# Mutating a minibinder against a LysR family regulator

The target, a DNA-binding LysR family transcriptional regulator from Pseudomonadota, possibly a single domain: MVDRLQDMRLFRLVVQTGSLSTAGRQMGLSPAAMSGRLKAMEDFYGLRLLKRNTRSLSPTAEGQLLFENARKILEEVDTLDSIIKNGHSDVLGTIGLTCPTDLGRQWISQLVDSFISENPHIVIRLFLTDRVLDFVESGSDIAIRFGDLPDSSLIARSLGVDRHIVCCSPQYLQQHGAPRTPEDLQHHNCLVHLSADFTLDRWKFMDKGVPTTIQVKGNRMANDGFTLRQWGVQGLGIIWKSVWEVADDLHAKRLIPLLEDYQCPSTGFHLLTEGGKKLPSRVKTFVEYAVQYFKNLDTPSRYLLPSP

The starting binder, 74 residues long: MLEKYVEQVFQLKPGEEVTEEVLKKYIDAFNYFQSGSAIKLDEESLKDAKSFTYNGEEYLYFKNKNYLHIFKKK

Computed backbone of the complex, before any changes:
């Protein structure tokens, strides 16, 4: 018989694991029982919710809608239970969060640690990627991103300022010398970031108030900022990355700033949420916490050149 | 409904004041780079913004510490 909340939990777990047997073990149900309950759900809605291709399961379009909304309903049930058990004082539930790889390792992990210390009943699911993922695809409530954002219905909150910096290792500098102008980069091995839409091989500079762009090249390209940073630290070339992402390397002098007289402009540094929906209390609490957290931080400045 | 904006940020040089000449310089750079898609910003993000008209187009701007934020409505 239908227990719609338990069916939502079952369906969510099947989608999350991609496997009836795995979800069944976690719920203490046989594969036959799992199949029967899924069939009953499909009969209830009059729709197919999963594509059953032999040993692989994925949601249909309707199944994806159910997954997305069932997660939200179950979270509201958890919020209600918390209010009843603990009054209004505790924030609980799961927050899905995605951000760039190096930003995540160096900064967002510390933000998460700080937030959890004040909100001990929250679970954070942190997805590190340089790709901008669909909120449904990643299961995220929040994305934190630098720079150019896809045109979308997402709502942006400013976290601060980002700036790109040109840098290389001391080893590279010793072997190849420093570029003196942005044009000199055309004679260096520049490590280039690949984006889904384009190659980030047009590096941007200000030359005494005049904007310029230099097309760079090199023998290595990656779609992963962590990999590019590691190659830069290993002395394999010159990189152009967010100061937030290389701050520790600059401090430790594993990377040395270059072309500092030609400051690179950047865009904002934002927290993104889905528009047109009321945010759960736990997500709103994290958003305000994150905004305040970064408000108390300065953009890393260890790249500044000494005066001549 | 929230408006969509393109944003660019510039670091001001030491002692550089936000005058009309400085705004024009950085708006010219803004238009040269023309990076990024428009995003929806909440009202809090723009609460201190001022308006400046240049070459028949309106820009919003504010200074935060040594950074100049420039916005153009899409």
């Amino acid at each position: 018989m239908v227990d719609r909340l338990q069916d939502m939990r079952l369906f969510r777990l099947v989608v999350q694991t991609g496997s009836l047997s795995t979800a069944g073990r976690q719920m203490g149900l046989s594969p036959a029982a799992m199949s029967g309950r899924l069939k009953a759900m499909e009969d209830f809605y009059g729709l197919r919710l999963l594509k059953r291709n032999t040993r692989s399961l994925s949601p249909t379009a309707e199944g994806q809608l159910l997954f997305e909304n069932a997660r939200k309903i179950l979270e509201e049930v958890d919020t209600l239970d918390s209010i009843i058990k603990n009054g209004h004082s505790d924030v609980l539930g799961t927050i899905g969060l995605t951000c760039p790889t190096d930003l995540g390792r160096q900064w967002i992990s510390q933000l998460v640690d700080s937030f959890i210390s004040e909100n001990p009943h929250i679970v954070i699911r942190l997805f590190l990627t340089d790709r901008v993922l669909d909120f449904v695809e990643s299961g995220s409530d929040i994305a934190i991103r630098f720079g150019d954002l896809p045109d979308s219905s997402l709502i942006a909150r400013s976290l601060g300022v980002d700036r790109h910096i040109v840098c290389c290792s001391p080893q590279y500098l010793q072997q190849h010398g420093a570029p003196r102008t942005p044009e000199d980069l055309q004679h260096h091995n520049c490590l280039v970031h690949l984006s889904a839409d384009f190659t980030l091989d047009r590096w941007k500079f200000m030359d005494k108030g005049v904007p310029t762009t230099i097309q760079v090249k090199g023998n290595r390209m990656a779609n992963d900022g962590f990999t590019l940073r590691q190659w830069g630290v290993q002395g394999l070339g010159i990189i152009w990355k967010s100061v937030w992402e290389v701050a520790d390397d600059l401090h430790a002098k594993r990377l040395i700033p270059l072309l500092e007289d030609y400051q690179c402009p950047s865009t904002g540094f934002h927290l993104l949420t889905e528009g047109g929906k009321k945010l759960p209390s736990r997500v709103k609490t994290f958003v305000e916490y994150a905004v305040q957290y970064f408000k108390n931080l300065d953009t890393p400045s260890r790249y500044l050149l000494p005066s001549p | 409904m929230l408006e969509k904006y393109v944003e660019q940020v510039f670091q001001l040089k030491p002692g550089e004041e936000v005058t009309e000449e400085v705004l024009k310089k950085y708006i010219d750079a803004f238009n040269y780079f023309q990076s990024g898609s428009a995003i929806k910003l909440d009202e809090e993000s723009l609460k201190d913004a001022k308006s400046f008209t240049y070459n028949g187009e309106e820009y919003l701007y504010f200074k935060n510490k040594n950074y100049l934020h420039i916005f153009k409505k899409k």

The site combines a target loop and strand, from Asp148 to Ser158, with a patch around Met206 and Pro211 and a loop around Ser266. Residues numbered above 74 are the target's; the others are the binder's. Every structure and binding verdict here comes from computation, not experiment. Each candidate is compared with its parent, the best design so far.

## F33M/I39V/E44K

Is it correct to say that this candidate outperforms its parent?

Result: Incorrect; it is predicted to underperform badly, with no reliable pose. In the parent, helical Phe33 lies against target Lys204, Met206, Pro211 and Pro265, and loop residue Ile39 against Leu149, Ala156 and His270. Glu44 makes no steady contact. Reduced nonpolar packing is a plausible cause, but no mutation is isolated.

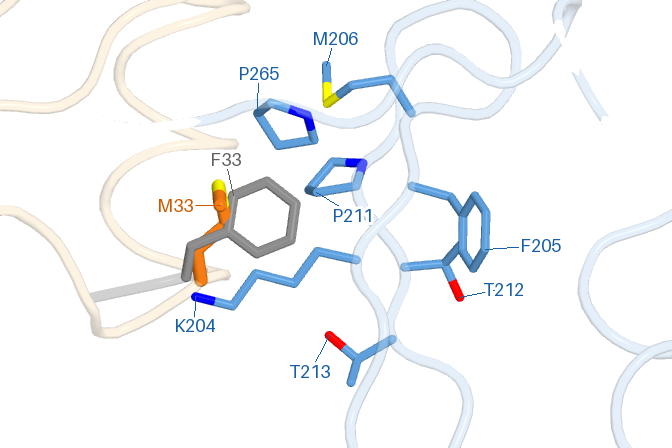
F33M overlaid on the parent's pose near Met206 and Pro211, with the old side chain gray, the new orange and target residues blue. These views use one predicted model apiece and draw its polar contacts as dashes; a bond that most other predictions lack is treated as absent in the text.

## Q8R/A29V/S35E

Can I order this candidate without worrying about losing binding?

Result: No, predicted binding drops sharply, and the placement becomes uncertain. The parent's Gln8, on the first strand, hydrogen-bonds to the target's Ser266 backbone, while helical Ala29 sits against Met206 and Pro211. Valine may crowd that spot, and glutamate replacing Ser35 may repel nearby Asp148.

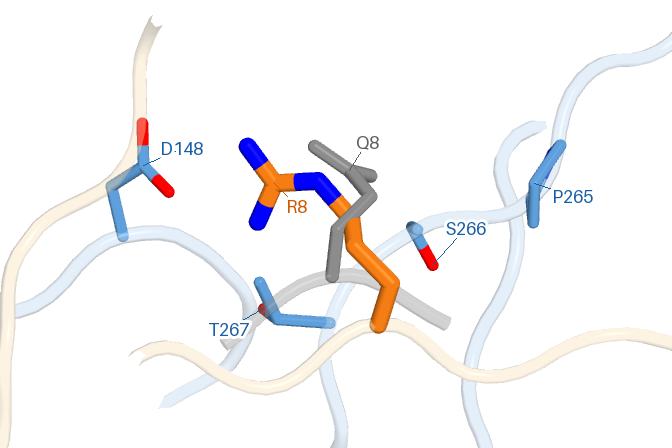
Q8R beside target Pro265, Ser266 and Thr267.

## F10L/Y32Q/I39T

If the parent acquires these mutations, which way would binding move?

Result: Far downward in the prediction, without a dependable pose. The parent's Phe10 covers target Pro265, and Tyr32 covers Pro211 and Thr212 while hydrogen-bonding to the Thr213 backbone. Removing both rings and making position 39 polar probably costs too much nonpolar contact.

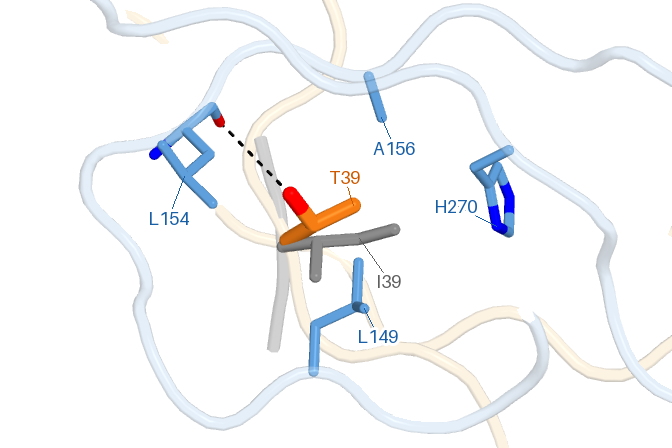
I39T among target Leu149, Leu154, Ala156 and His270.

## L41F

Is it correct that this candidate outperforms its parent?

Result: Incorrect; predicted performance is on par, so the parent stays. Loop residue Leu41 only grazes target Ala156 and His270, whereas phenylalanine packs against both. Ile39 loses its His270 contact, however, so the ring may merely trade one contact for another.

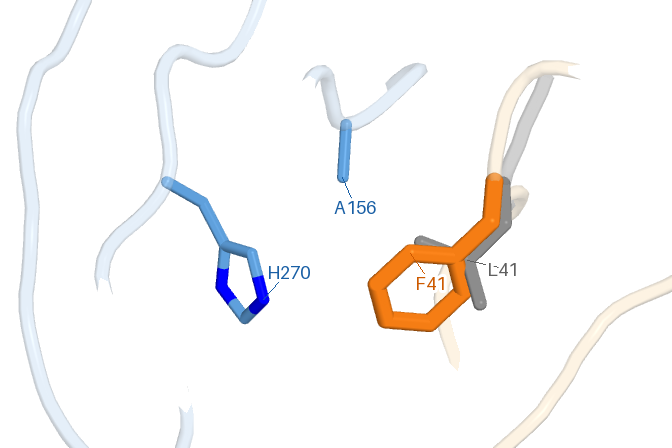
L41F beside target Ala156 and His270.

## V9T/K40W/K65Y

Can I order this one and expect to keep binding?

Result: No, modelled binding falls steeply, and no pose is trustworthy. The parent's Val9 packs against target Val161 and Thr267, Lys40 lies on Ile155, and Lys65 forms a salt bridge with Asp298. Polar threonine, bulky tryptophan or the removed charge could each contribute.

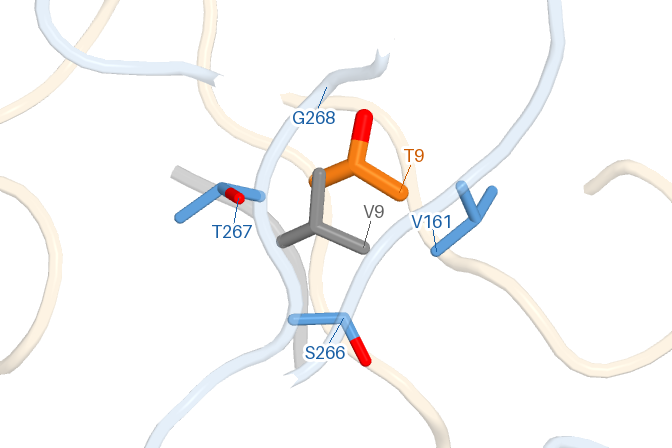
V9T near target Val161, Ser266 and Thr267.

## F33M/D42Y/Y67I

With these mutations, which direction would binding take?

Result: Sharply downward, by prediction, with no convincing pose. Besides replacing Phe33, this removes the acid that pairs loop residue Asp42 with target Arg157, and the Tyr67 ring that touches Val161 and Thr299. Their separate costs are unknown.

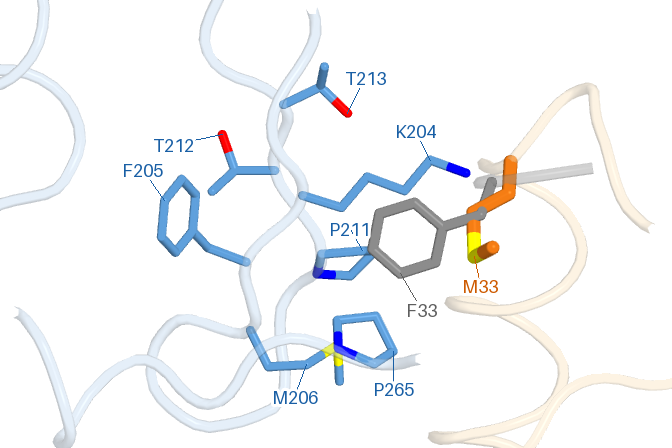
F33M overlaid on the parent's pose near target Lys204, Met206 and Pro211.

## E7K/A29L/I39P

Is it fair to say this candidate beats its parent?

Result: No; it is predicted to do far worse and cannot be placed reliably. The parent's Glu7 hydrogen-bonds to target His270. Lysine reverses its charge, leucine may overfill Ala29's space, and proline constrains the loop just before Lys40, whose backbone pairs with target Ala156.

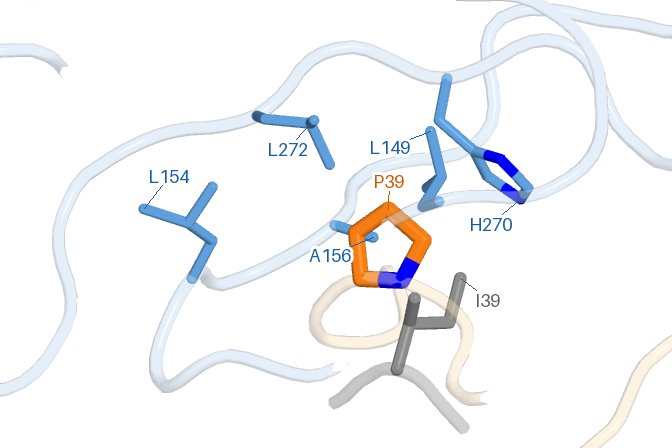
I39P overlaid on the parent's pose near target Leu149, Ala156 and His270.

## V9I/S37G/S45D

Can I order this candidate without risking binding?

Result: Yes, predicted binding improves, and this becomes the parent. Ile9 keeps valine's contacts, including a backbone hydrogen bond with target Ser266, and adds packing on that residue. Gly37 bonds to the Leu149 backbone through its own backbone, replacing serine's bond. On the second helix, Asp45 turns a glancing contact into a hydrogen bond with the Ser158 backbone. Together these apparently outweigh losses that include Asp42's salt bridge.

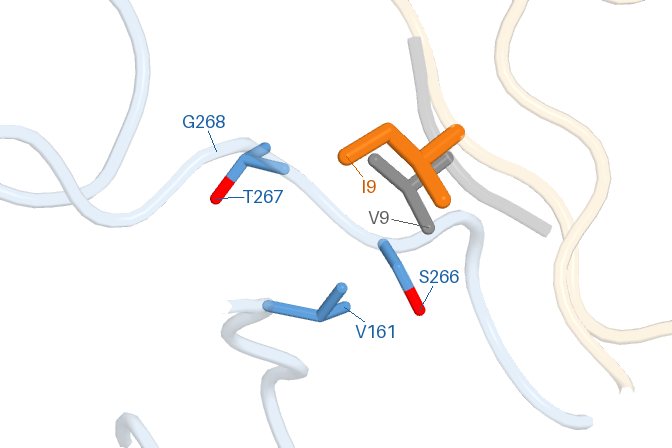
V9I beside target Val161, Ser266 and Thr267.

## L2M/E7L/K25H

Suppose the parent gains these mutations: where would binding go?

Result: Upward, the prediction says, and all three are carried forward. Leu7 exchanges glutamate's His270 hydrogen bond for packing against target Leu149 and Thr267, which may suit this partly nonpolar spot. Helical His25 keeps lysine's contact with Gly209 and adds a hydrogen bond to its backbone. Met2 touches Ile155 as leucine does. The credit cannot be divided.

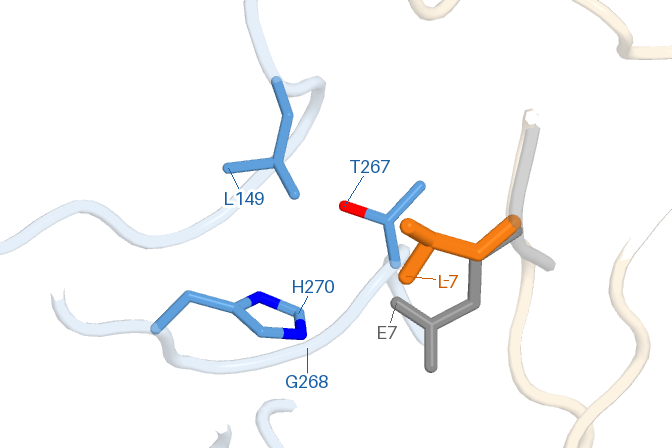
E7L near target Leu149, Thr267 and His270.

## G37A/L41Y/Y67F

Is it correct that this candidate outperforms its parent?

Result: Incorrect; it is predicted to underperform. Ala37 touches target Pro150 and Asp151 but loses glycine's backbone bond to Leu149. Phe67 keeps tyrosine's packing but, lacking the hydroxyl, drops a hydrogen bond to the Leu304 backbone. Tyr41 gains packing and a hydrogen bond to His270, apparently too little to compensate.

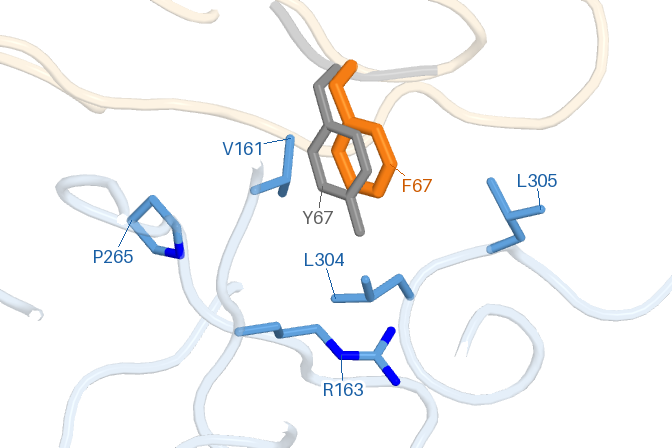
Y67F near target Val161, Leu304 and Leu305.

## I9V/K40L/D48K

Can I order this one without worrying about binding?

Result: No, binding is expected to drop. Val9 keeps target Val161 but trades Thr267 for Gly268. Leu40 preserves lysine's backbone bonds to Leu154 and Ala156, and position 48 makes no steady contact either way. These modest changes explain little, though binder residues Met2, His25 and Tyr26 also lose contacts.

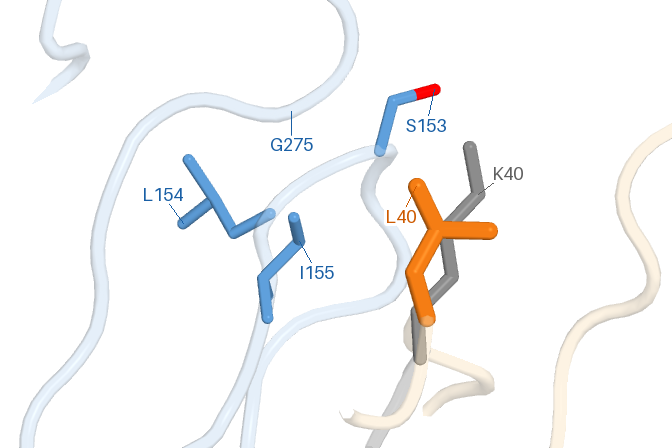
K40L beside target Ser153, Leu154 and Ile155.

## M2K/F33H/D45E

Which way would these mutations move binding?

Result: Steeply downward, as computed. Lys2 still touches target Ile155, and Glu45 retains aspartate's contacts, including the salt bridge it now makes with Arg157. His33 keeps only Pro211, giving up Lys204 and Met206. A polar ring may suit this greasy patch poorly, but it is not tested alone.

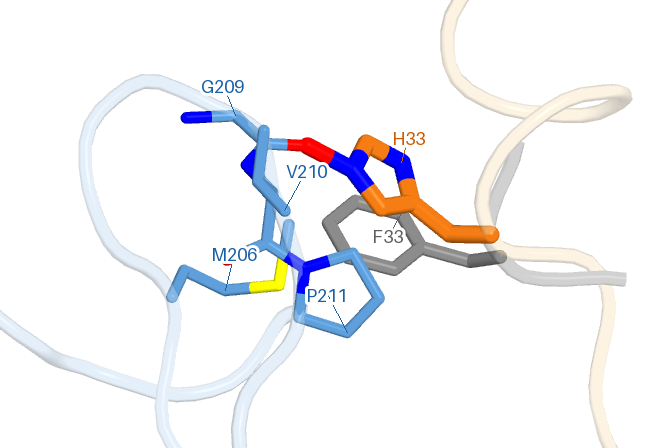
F33H near target Met206 and Pro211, with the parent overlaid on the new pose.

## Q8A/A38M/Y67R

Is it correct to call this candidate better than its parent?

Result: Incorrect; it is predicted to be far worse, with an unresolved pose. The parent's Gln8 now barely reaches the target, while Ala38 pairs with the Ser152 backbone. Methionine may crowd that loop, and arginine at 67 brings charge to the nonpolar Val161, Leu304 and Leu305.

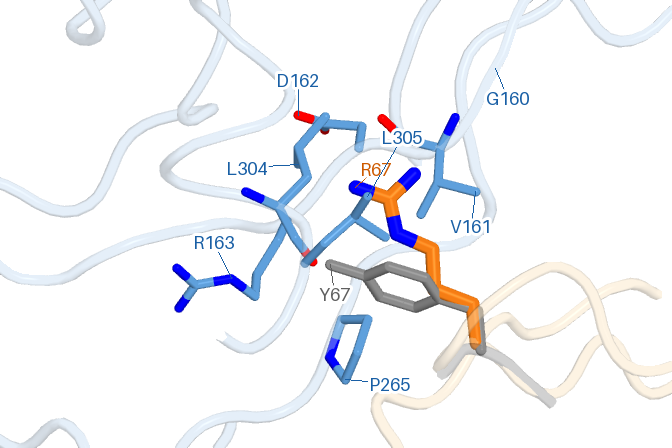
Y67R overlaid on the parent's pose near target Val161, Arg163 and Leu304.

## F10I/Q11D/F33A

Can I order this candidate and keep binding?

Result: Yes, predicted binding holds steady, though the parent stays. Both phenylalanines touch target Met206, and neither replacement makes a steady contact. Asp11 turns glutamine's hydrogen bond with Arg163 into a salt bridge and also bonds to Ser266, possibly compensating. Phe33 is therefore not indispensable, and its lost packing alone may not explain the earlier declines.

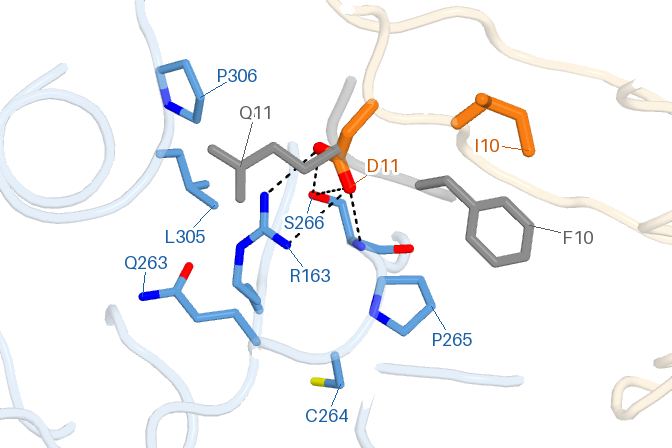
Q11D and F10I near target Arg163, Pro265 and Ser266.

## L41F

If the present parent acquires this mutation, where would binding move?

Result: Upward in the prediction, making this the new parent. Leu41 only brushes target Ile155 and Ala156, while Phe41 packs against Leu149 and Ala156, although Met2, Leu7 and Lys40 each shed a contact. The same mutation was neutral earlier, when the ring met His270, so its value appears to depend on its surroundings.

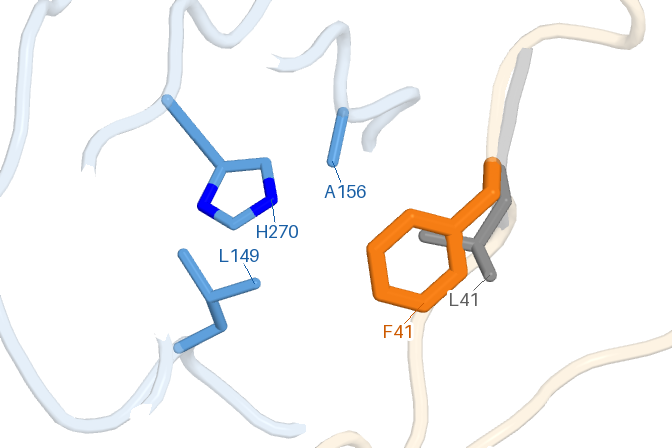
L41F among target Leu149, Ala156 and His270.

## G36N/G37A/E44D

Is it correct that this candidate outperforms its parent?

Result: Incorrect; it is predicted to underperform. Asn36, like glycine, only skims the target. Ala37 touches Asp151 but again loses the Leu149 bond, and backbone bonds from Ala38 and Lys40 disappear too, suggesting a disturbed loop. Asp44 adds a salt bridge to glutamate's packing on Arg157, but lies near the like-charged Glu288.

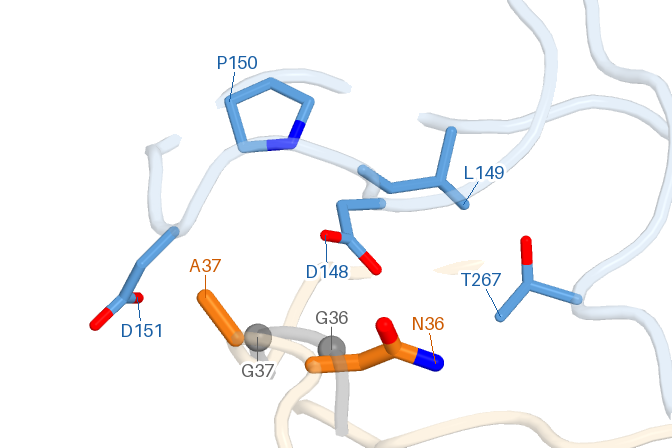
G37A and G36N beside target Asp148, Leu149 and Asp151.

## The resulting design

The best design carries L2M/E7L/V9I/K25H/S37G/L41F/S45D. Its interface is modelled with confidence, and it is predicted to bind far better than the start.

Its sequence: MMEKYVLQIFQLKPGEEVTEEVLKHYIDAFNYFQSGGAIKFDEEDLKDAKSFTYNGEEYLYFKNKNYLHIFKKK

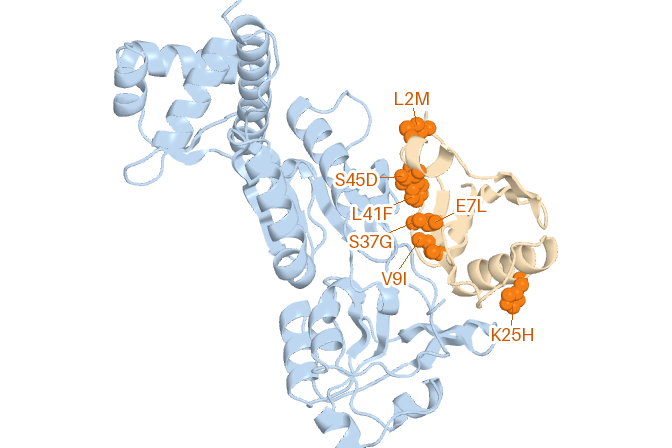
The final complex, with the target pale blue, the binder pale orange and side chains that differ from the start as orange spheres.

## What this target wants

The predictions favor a binder loop, residues 37 to 42, that pairs its backbone with target Leu149, Ser152, Leu154 and Ala156. Glycine suits position 37, while nonpolar Ile39 and Phe41 cover Leu149 and Ala156. Just beyond, an acid at 45 meets Arg157 and Ser158.

On the first helix, they favor a small Ala29 amid aromatic Tyr26, Tyr32 and Phe33 over the Met206 and Pro211 patch, with His25 bonding to Gly209. Phe33 can be spared in at least one combination. Ile9 provides packing and a backbone bond at Ser266, and Tyr67 offers a ring to Val161 and a hydroxyl to Leu304.

The predictions argue against alanine at 37, larger residues at 29, smaller or polar residues at 9 and 39, and replacing Tyr67. These warnings all come from combined mutations and remain inferences; only Phe41 is tested alone, and its predicted benefit depends on the parent.